# Shaping an antibody interface against a bacterial DNA methyltransferase

The target, a bacterial adenine-specific DNA-methyltransferase: MKHSFARKLRREQTDVERKLWYALRDRRFQGFKFRRQQPVGTYIVDFVCFDAKLIIELDGGQHGDDAHLVYDGARSERLKADGFRVLRFWNYEVIENFDGVLEGIERVLPQTCKT

The starting antibody Fv: VH: EVQLVESGGGLVQPGGSLRLSCAASGFTLSHNNMNWVRQAPGKGLEWVGEIKQKRLGSTTHYAESVKGRFTISRDDSKNSLYLQMNSLKTEDTAVYYCARLNRNDGIYVSVNNKFDPWGQGTTVTVSS VL: DIVMTQTPLSLSVTPGQPASISCKSSQSLVTSNGFQQLNWVLQKPGQSPQRLIYEAKYRSSGVPDRFSGSGSGTDFTLKISRVEAEDVGVYYCMQLLGLPTFGQGTKLEIK

Predicted complex (target, then binder):
Amino acid sequence: MKHSFARKLRREQTDVERKLWYALRDRRFQGFKFRRQQPVGTYIVDFVCFDAKLIIELDGGQHGDDAHLVYDGARSERLKADGFRVLRFWNYEVIENFDGVLEGIERVLPQTCKT
Amino acid sequence: EVQLVESGGGLVQPGGSLRLSCAASGFTLSHNNMNWVRQAPGKGLEWVGEIKQKRLGSTTHYAESVKGRFTISRDDSKNSLYLQMNSLKTEDTAVYYCARLNRNDGIYVSVNNKFDPWGQGTTVTVSS
Amino acid sequence: DIVMTQTPLSLSVTPGQPASISCKSSQSLVTSNGFQQLNWVLQKPGQSPQRLIYEAKYRSSGVPDRFSGSGSGTDFTLKISRVEAEDVGVYYCMQLLGLPTFGQGTKLEIK
Repeated sequence: MKHSFARKLRREQTDVERKLWYALRDRRFQGFKFRRQQPVGTYIVDFVCFDAKLIIELDGGQHGDDAHLVYDGARSERLKADGFRVLRFWNYEVIENFDGVLEGIERVLPQTCKT
Repeated sequence: EVQLVESGGGLVQPGGSLRLSCAASGFTLSHNNMNWVRQAPGKGLEWVGEIKQKRLGSTTHYAESVKGRFTISRDDSKNSLYLQMNSLKTEDTAVYYCARLNRNDGIYVSVNNKFDPWGQGTTVTVSS
Repeated sequence: DIVMTQTPLSLSVTPGQPASISCKSSQSLVTSNGFQQLNWVLQKPGQSPQRLIYEAKYRSSGVPDRFSGSGSGTDFTLKISRVEAEDVGVYYCMQLLGLPTFGQGTKLEIK
């Protein structure tokens, strides 16, 4: 029971990450170079554009209780201290509003930086 | 077609109770922060309260003017939002709207270019 | 609570002329991610409210491009480049950084 549920969640996370990657890869998104599953400091981030100092994280958001995302806060603050902006999206936002996710990324990228 | 439809308004005496309903279609209520907003006759819009999406613990918040008297709840199986109003006062007389109000909580980006619906409203009159 | 102050509260405009509505917040509406938590809402006569602008400057789907939002931090502006008869109604700014609050509203009429 738990194994089947956990396997389904991992598959969904992989599919969601792949969907965003296909939009970002090969400079497809406004000419910016994104990398996935990239080491940054002591963390492995889902996506990063070093030129824009932008990290993107996708989260499935599984919660049994009403706990704060303590590890996410510390992770985010460490990455911000290294000069990165961190954008975090729920997986269902990628599924249910992909255009909105892409617009959110576009809003924080430097404008007219395509030479 | 994203839609919100309120119901359950009516005439009630001061001190009475009333329960408003908001049925949603075209989107999943529990994935969104949902709100009640009211408008007294001839007045502006006043936020009443919210229930946060399920992934944020479905926590509720209320305007001071209704705190302790109003309760917001959600039934995920019916994709419906509710406002339980107790100890009603004449100043609670208003048209009540349910609305999806997308916002960024500073941790997760909720950036949405899609239509943020408001219902057509249901009228509550508190009069003796 | 974050206080939202609109000016003017009433505006009478000749058709085809521009209109401008100011909204000031008691504190900055920028999130740590750089998003402006300010919306503009229009309530036409006899209708329920509808969102016009989100995040200070982005038009909702179906909103004509004669509407534009600008500003940042605490000072925001809604502009209509050429007012039409269908634009009559009450315009509200609304902040979503804290517990939602509205400005007083600006009633737009055709002269």

Antibody residues are labelled VH or VL and numbered sequentially along each chain. All structures and binding effects were predictions from computer-built interfaces, and none was measured.

The site centred on the target's strand from L87 to W90, with acidic D59 nearby, and extended to helices bearing Y92, E96, E103 and R107. In the starting design, CDR-H3 lay along the strand, CDR-H1 and CDR-H2 gathered around Y92, and VL met R107. Each variant was made from the working design, the best so far, and compared with it.

## The rim near target K80 and N97

The binder was altered by VL S32->R, and its predicted grip on the target loosened. The serine, in CDR-L1, had only grazed target K80. Arginine may have brought an unwelcome positive charge near that lysine, but the variant could not be placed reliably enough to tell. Serine stayed.

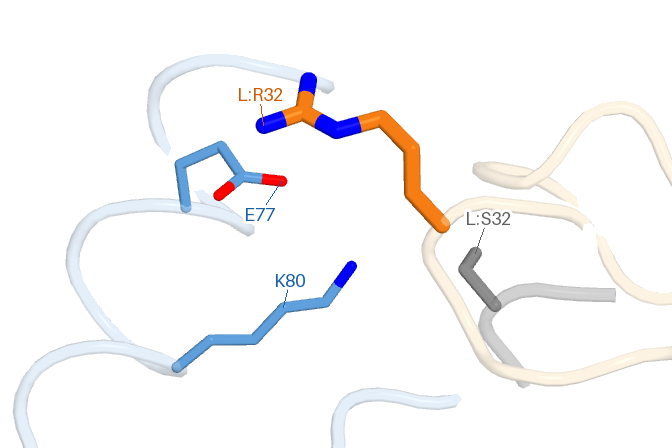
VL S32->R is shown with target E77 and K80, the old side chain in gray, the new one in orange and target residues in blue. The close-ups each come from a single predicted structure, whose polar contacts are dashed; a bond that most other predictions lack is treated as absent in the text.

The VH G57->A + K114->Y variant was predicted to be a far worse binder than the working design. VH G57, in CDR-H2, had made no lasting contact, whereas VH K114, in CDR-H3, had hydrogen-bonded to the backbone of target E96 and rested against N97. Losing either the lysine's contacts or the glycine's flexibility could have mattered, but the modelled pose was uncertain. Neither mutation was kept.

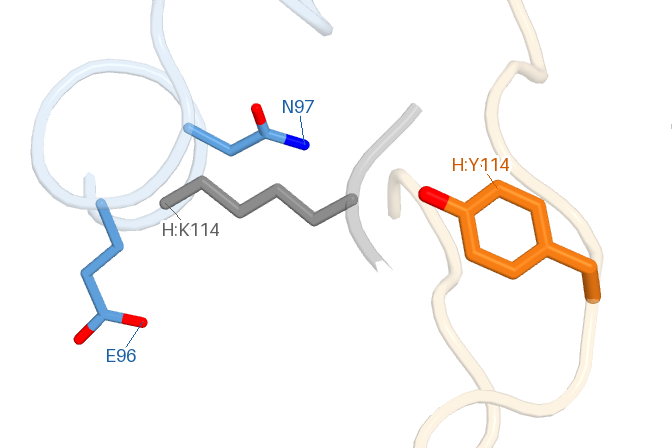
VH K114->Y is shown with target E96 and N97, the variant overlaid on the earlier design's pose.

## CDR-H2 at the aromatic patch

VH R55->P gave a likely better binder than the working design. Arginine had hydrogen-bonded to the backbone of target G60 and leaned on W90 and Y92. Proline kept both aromatic contacts and added target G61, although VH H31 lost its backbone hydrogen bond to Y92. A compact, nonpolar ring may have suited this patch while stiffening the loop. The proline was carried forward.

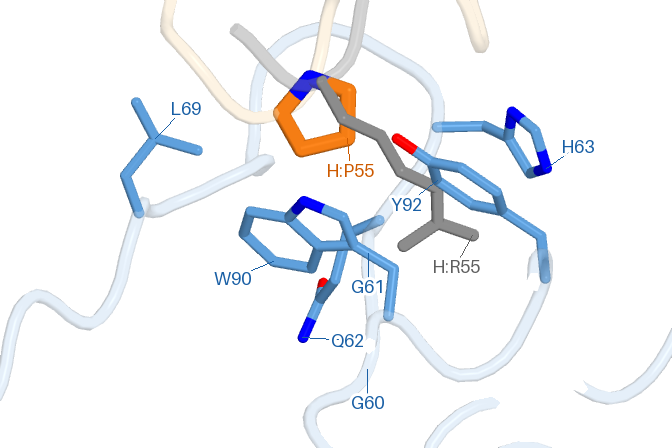
VH R55->P is shown with target residues including G60, G61, W90 and Y92.

## CDR-H3 along the strand and helices

Following VH Y108->E + V109->Q + N113->S, the modelled complex showed impaired binding. VH Y108 had hydrogen-bonded to target D59 and lain against R88, F89 and W90; glutamate instead engaged S76 and K80. VH Q109 still touched target L87 and bonded to the V86 backbone, but lacked valine's contact with F89 and backbone pairing with R88. VH S113 gave up asparagine's contacts with target G100 and E103.

The whole pose shifted, and VH V111 lost its packing. New polar contacts apparently did not repay the lost nonpolar ones, and the variant was set aside.

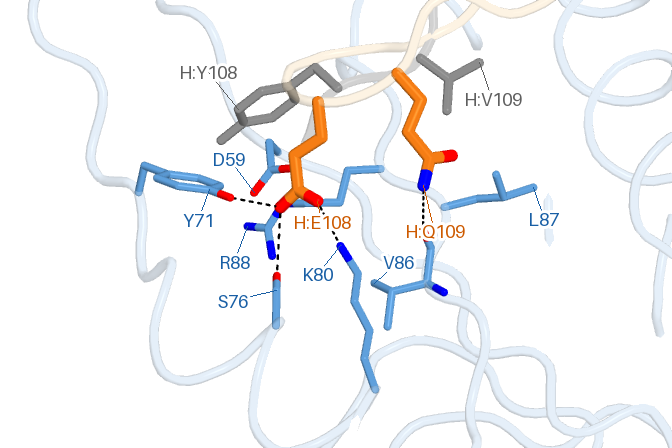
VH Y108->E + V109->Q is shown with target residues including D59, S76, K80, L87 and R88.

When introduced into the working design, VH N113->R improved predicted binding. Where asparagine had touched target G100 and E103, arginine formed a salt bridge with E96 and lay against N97. Its reach and positive charge plausibly suited this acidic stretch. Elsewhere, VH Y108 gained contact with target L69, and VH Q53 lost its hydrogen bond to Y92. This became the working design.

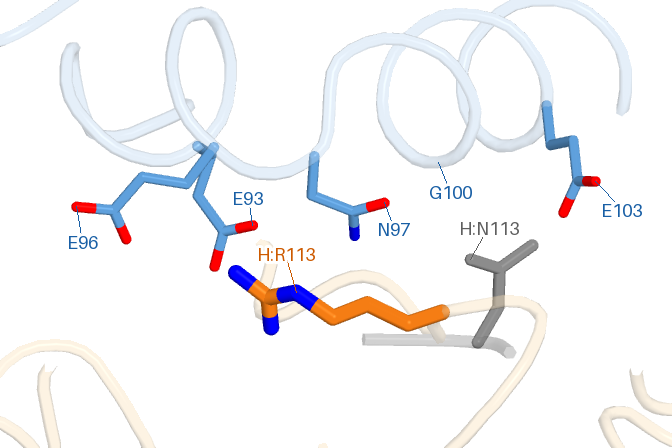
VH N113->R is shown with target E93, E96, N97, G100 and E103.

VH Y108->F + R113->G was evaluated, and this binder was expected to bind far more weakly. Phenylalanine lacks the hydroxyl of the tyrosine, which now hydrogen-bonded to target D59 and D72. Glycine removed the side chain that had paired with target E96 and may also have slackened the loop. No dependable pose emerged, and both mutations were dropped.

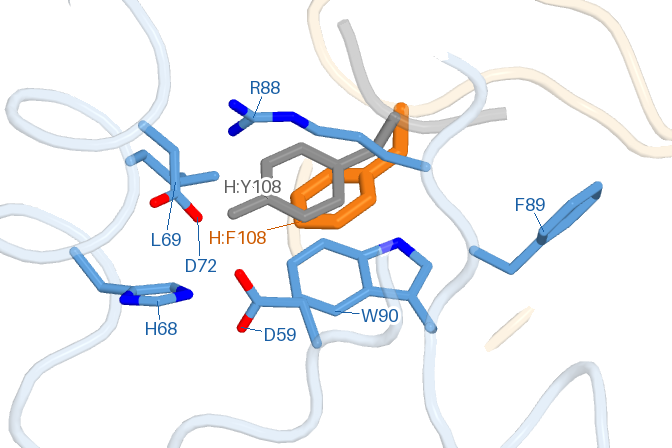
VH Y108->F is shown with target residues including D59, D72, R88 and W90.

The binder was altered by VH Y108->L + R113->G, which greatly loosened its computed grip. Leucine offered neither tyrosine's hydroxyl for target D59 and D72 nor its flat ring for R88 and W90, and the new contacts could not be assigned with confidence. Because this variant and the previous one shared VH G113, neither isolated the role of position 108. The working design stood.

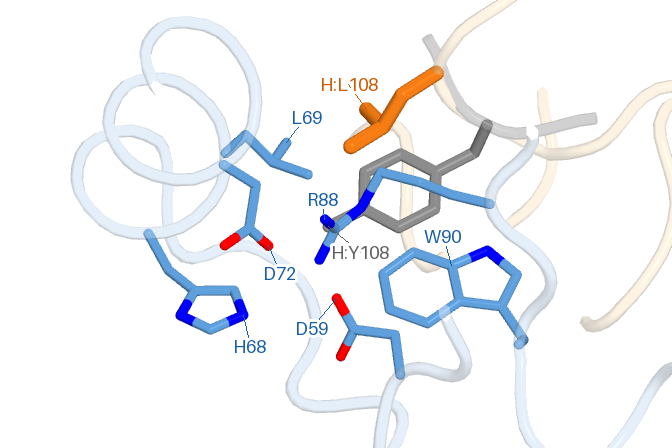
VH Y108->L is shown with target residues including D59, L69, D72 and W90.

The VH Y108->W + N112->Q variant was predicted to be a better binder than the working design. Tryptophan gave up the hydrogen bonds to target D59 and D72 but spread across D59, L69, R88, F89 and W90, suggesting that a broad ring could serve without a hydroxyl. VH Q112 only brushed target N97, where asparagine had made a backbone hydrogen bond.

VH I107 also gained contact with target S76 and R88, and VH Q53 regained its bond to Y92, while VL Y54 lost one to E103. Neither mutation could be credited alone, and both were kept.

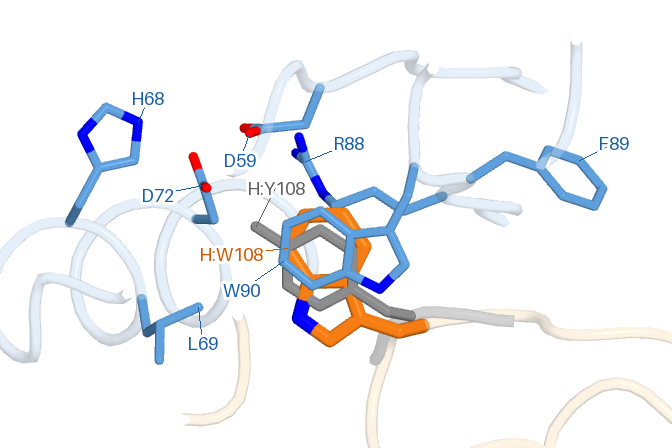
VH Y108->W is shown with target residues including D59, L69, R88, F89 and W90.

VH I107->D + W108->Y + R113->S yielded a likely better binder in the model. Isoleucine had simply rested against target D72, G73, S76 and R88. Aspartate formed salt bridges with K80 and R88, hydrogen-bonded to Y71 and S76, touched V86 and paired backbones with R88. The restored VH Y108 bonded to target D59 again.

VH S113 scarcely reached target N97, arginine's only remaining partner, while VH V111 gained packing against E93, N97 and V101. The aspartate's polar network was a plausible source of the gain, though this variant did not isolate it. All three mutations were carried forward.

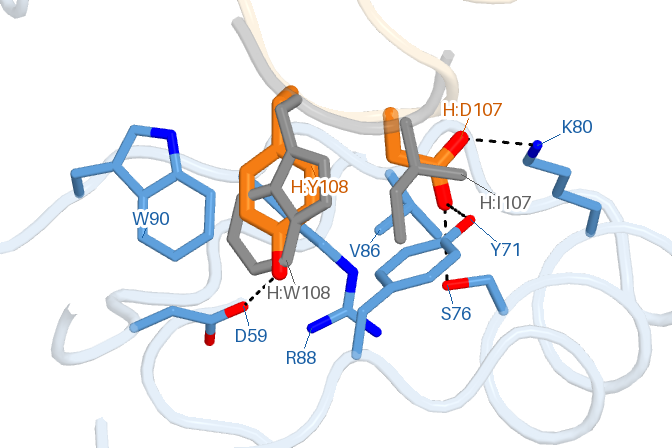
VH I107->D + W108->Y is shown with target residues including D59, Y71, S76, K80 and R88.

Following VH D107->Q + Y108->T + S113->N, the complex showed severely impaired predicted binding. Neutral glutamine lost the salt bridges and merely skimmed target D72, G73 and R88. Threonine touched target R88, F89 and W90 but made no bond to D59. A hydrogen bond from VH N113 to target N97 seemed too little compensation, and the variant was discarded.

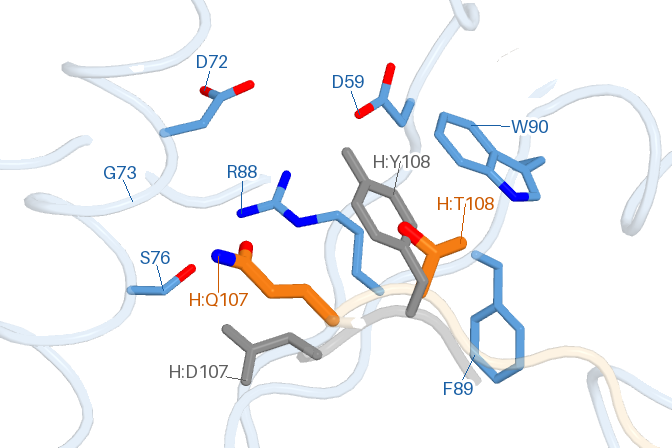
VH D107->Q + Y108->T is shown with target residues including D59, D72, R88 and W90.

Introduced alone, VH K114->H sharply impaired modelled binding. In this working design, the lysine formed a salt bridge with target E103. Histidine, shorter and mostly uncharged, found no steady partner. VH D107 and V111 also lost some packing, suggesting that the bridge helped seat the wider loop. Lysine was retained.

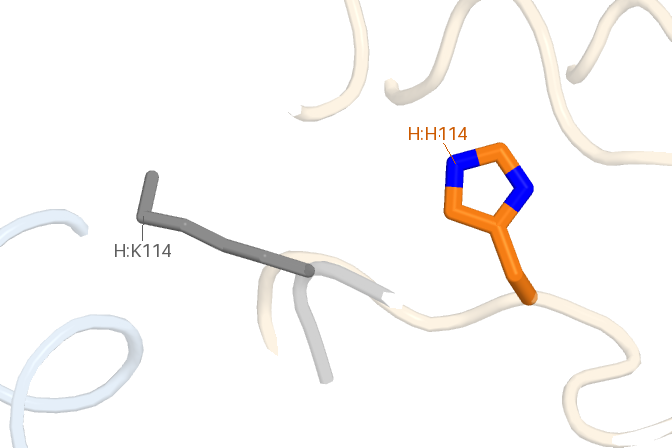
VH K114->H is shown with the old binder overlaid on the new pose, with no target residue close enough to draw.

## VL around target R107

VL F35->A was evaluated, and this binder was predicted to bind about as strongly as the working design. The CDR-L1 phenylalanine had covered target L87, G104, R107 and V108, whereas alanine made no stable contact. New hydrogen bonds from VH S110, VH S113 and VL N33 to target R107, N97 and R85, respectively, may have offset the loss. A side chain with many neighbours was thus not necessarily essential. With no gain, the working design kept VL F35.

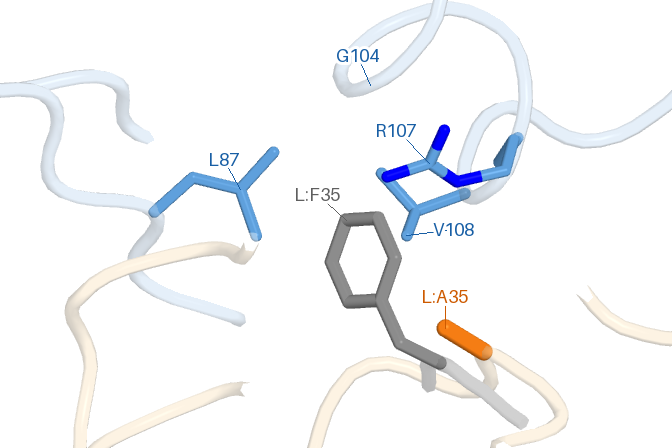
VL F35->A is shown with target L87, G104, R107 and V108.

The binder was altered by VL Y54->I + E55->M, and its predicted hold became much looser. The framework tyrosine had only lightly touched target E103 and R107, but the CDR-L2 glutamate had formed a salt bridge with R107. Both nonpolar replacements just grazed R107, and the bridge from VH K114 to target E103 also disappeared. Lost charge pairing along this helix probably contributed. Neither mutation was adopted.

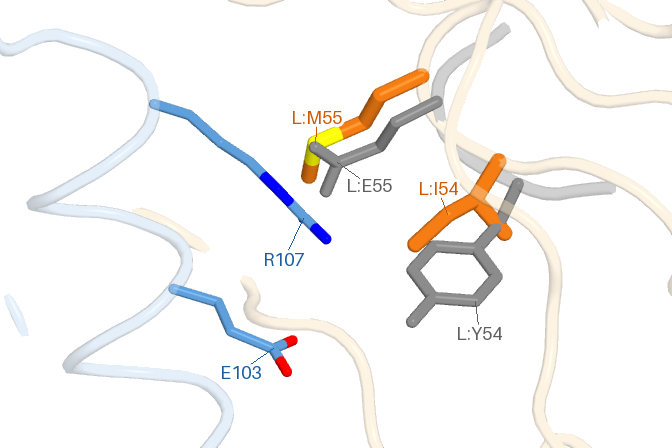
VL Y54->I + E55->M is shown with target E103 and R107.

## CDR-H3 beside target R88 and F89

The VH D107->W variant was computed to be a far worse binder than the working design. Tryptophan kept the backbone pairing with target R88 and lay against S76, E77, K80 and R88, but lost both salt bridges and the hydrogen bonds to Y71 and S76. This single mutation supported the inference that a small, negative side chain suited the spot better than bulk. Aspartate stayed.

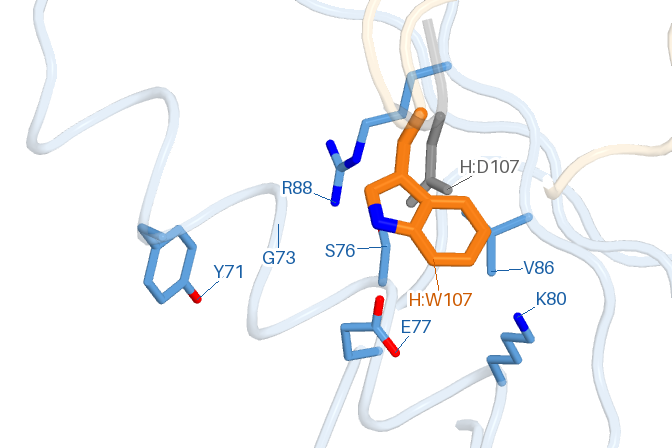
VH D107->W is shown with target residues including Y71, S76, E77, K80 and R88.

VH V111->Q gave a likely poorer binder in the model. Valine had nestled among target F89, E93, N97, G100 and V101, while glutamine kept only F89 and G100. The longer, polar side chain presumably fitted this partly hydrophobic surface less well. Valine was retained.

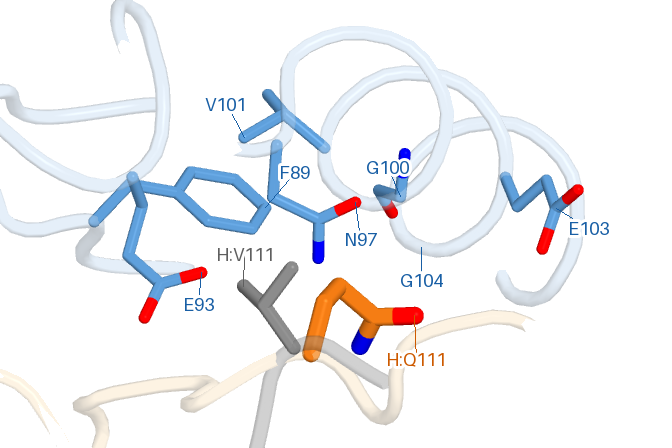
VH V111->Q is shown with target residues including F89, E93, N97, G100 and V101.

## The interface as a whole

The best design overall carried VH R55->P + I107->D + N112->Q + N113->S. It was predicted to bind far better than the start, with a confidently modelled interface.

Its sequence: VH: EVQLVESGGGLVQPGGSLRLSCAASGFTLSHNNMNWVRQAPGKGLEWVGEIKQKPLGSTTHYAESVKGRFTISRDDSKNSLYLQMNSLKTEDTAVYYCARLNRNDGDYVSVQSKFDPWGQGTTVTVSS VL: DIVMTQTPLSLSVTPGQPASISCKSSQSLVTSNGFQQLNWVLQKPGQSPQRLIYEAKYRSSGVPDRFSGSGSGTDFTLKISRVEAEDVGVYYCMQLLGLPTFGQGTKLEIK

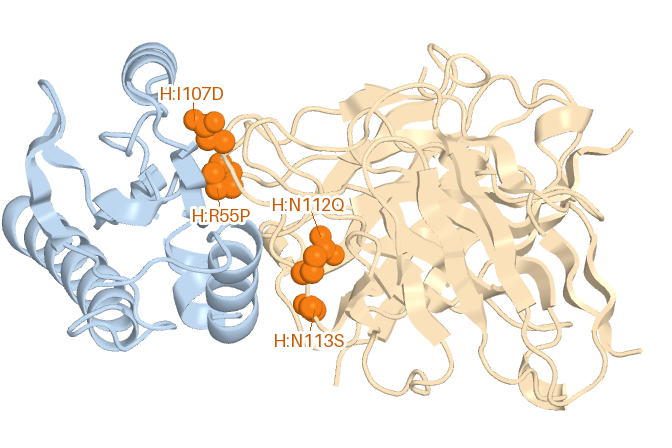
The final complex is shown with the target in pale blue, the binder in pale orange and side chains that differ from the start as orange spheres.

The predictions favored an interface carried mainly by CDR-H3. They preferred aspartate at VH 107 for target K80 and R88, and tyrosine at VH 108 for D59 and W90, with tryptophan also accommodated. Compact valines sat at VH 109 and 111, on and beside the target's strand, while proline at VH 55 suited W90 and Y92. Along the helix, the favored designs matched charges, pairing VH K114 with target E103 and VL E55 with R107.

VL F35 appeared dispensable, and the choice at VH 113 was less settled, with arginine and serine each appearing in improved variants. The predictions argued against removing the paired charges, replacing the valines with glutamine or placing arginine at VL 32. Non-aromatic residues at VH 108 and glycine at VH 113 also fared poorly, though they were tested only alongside other mutations.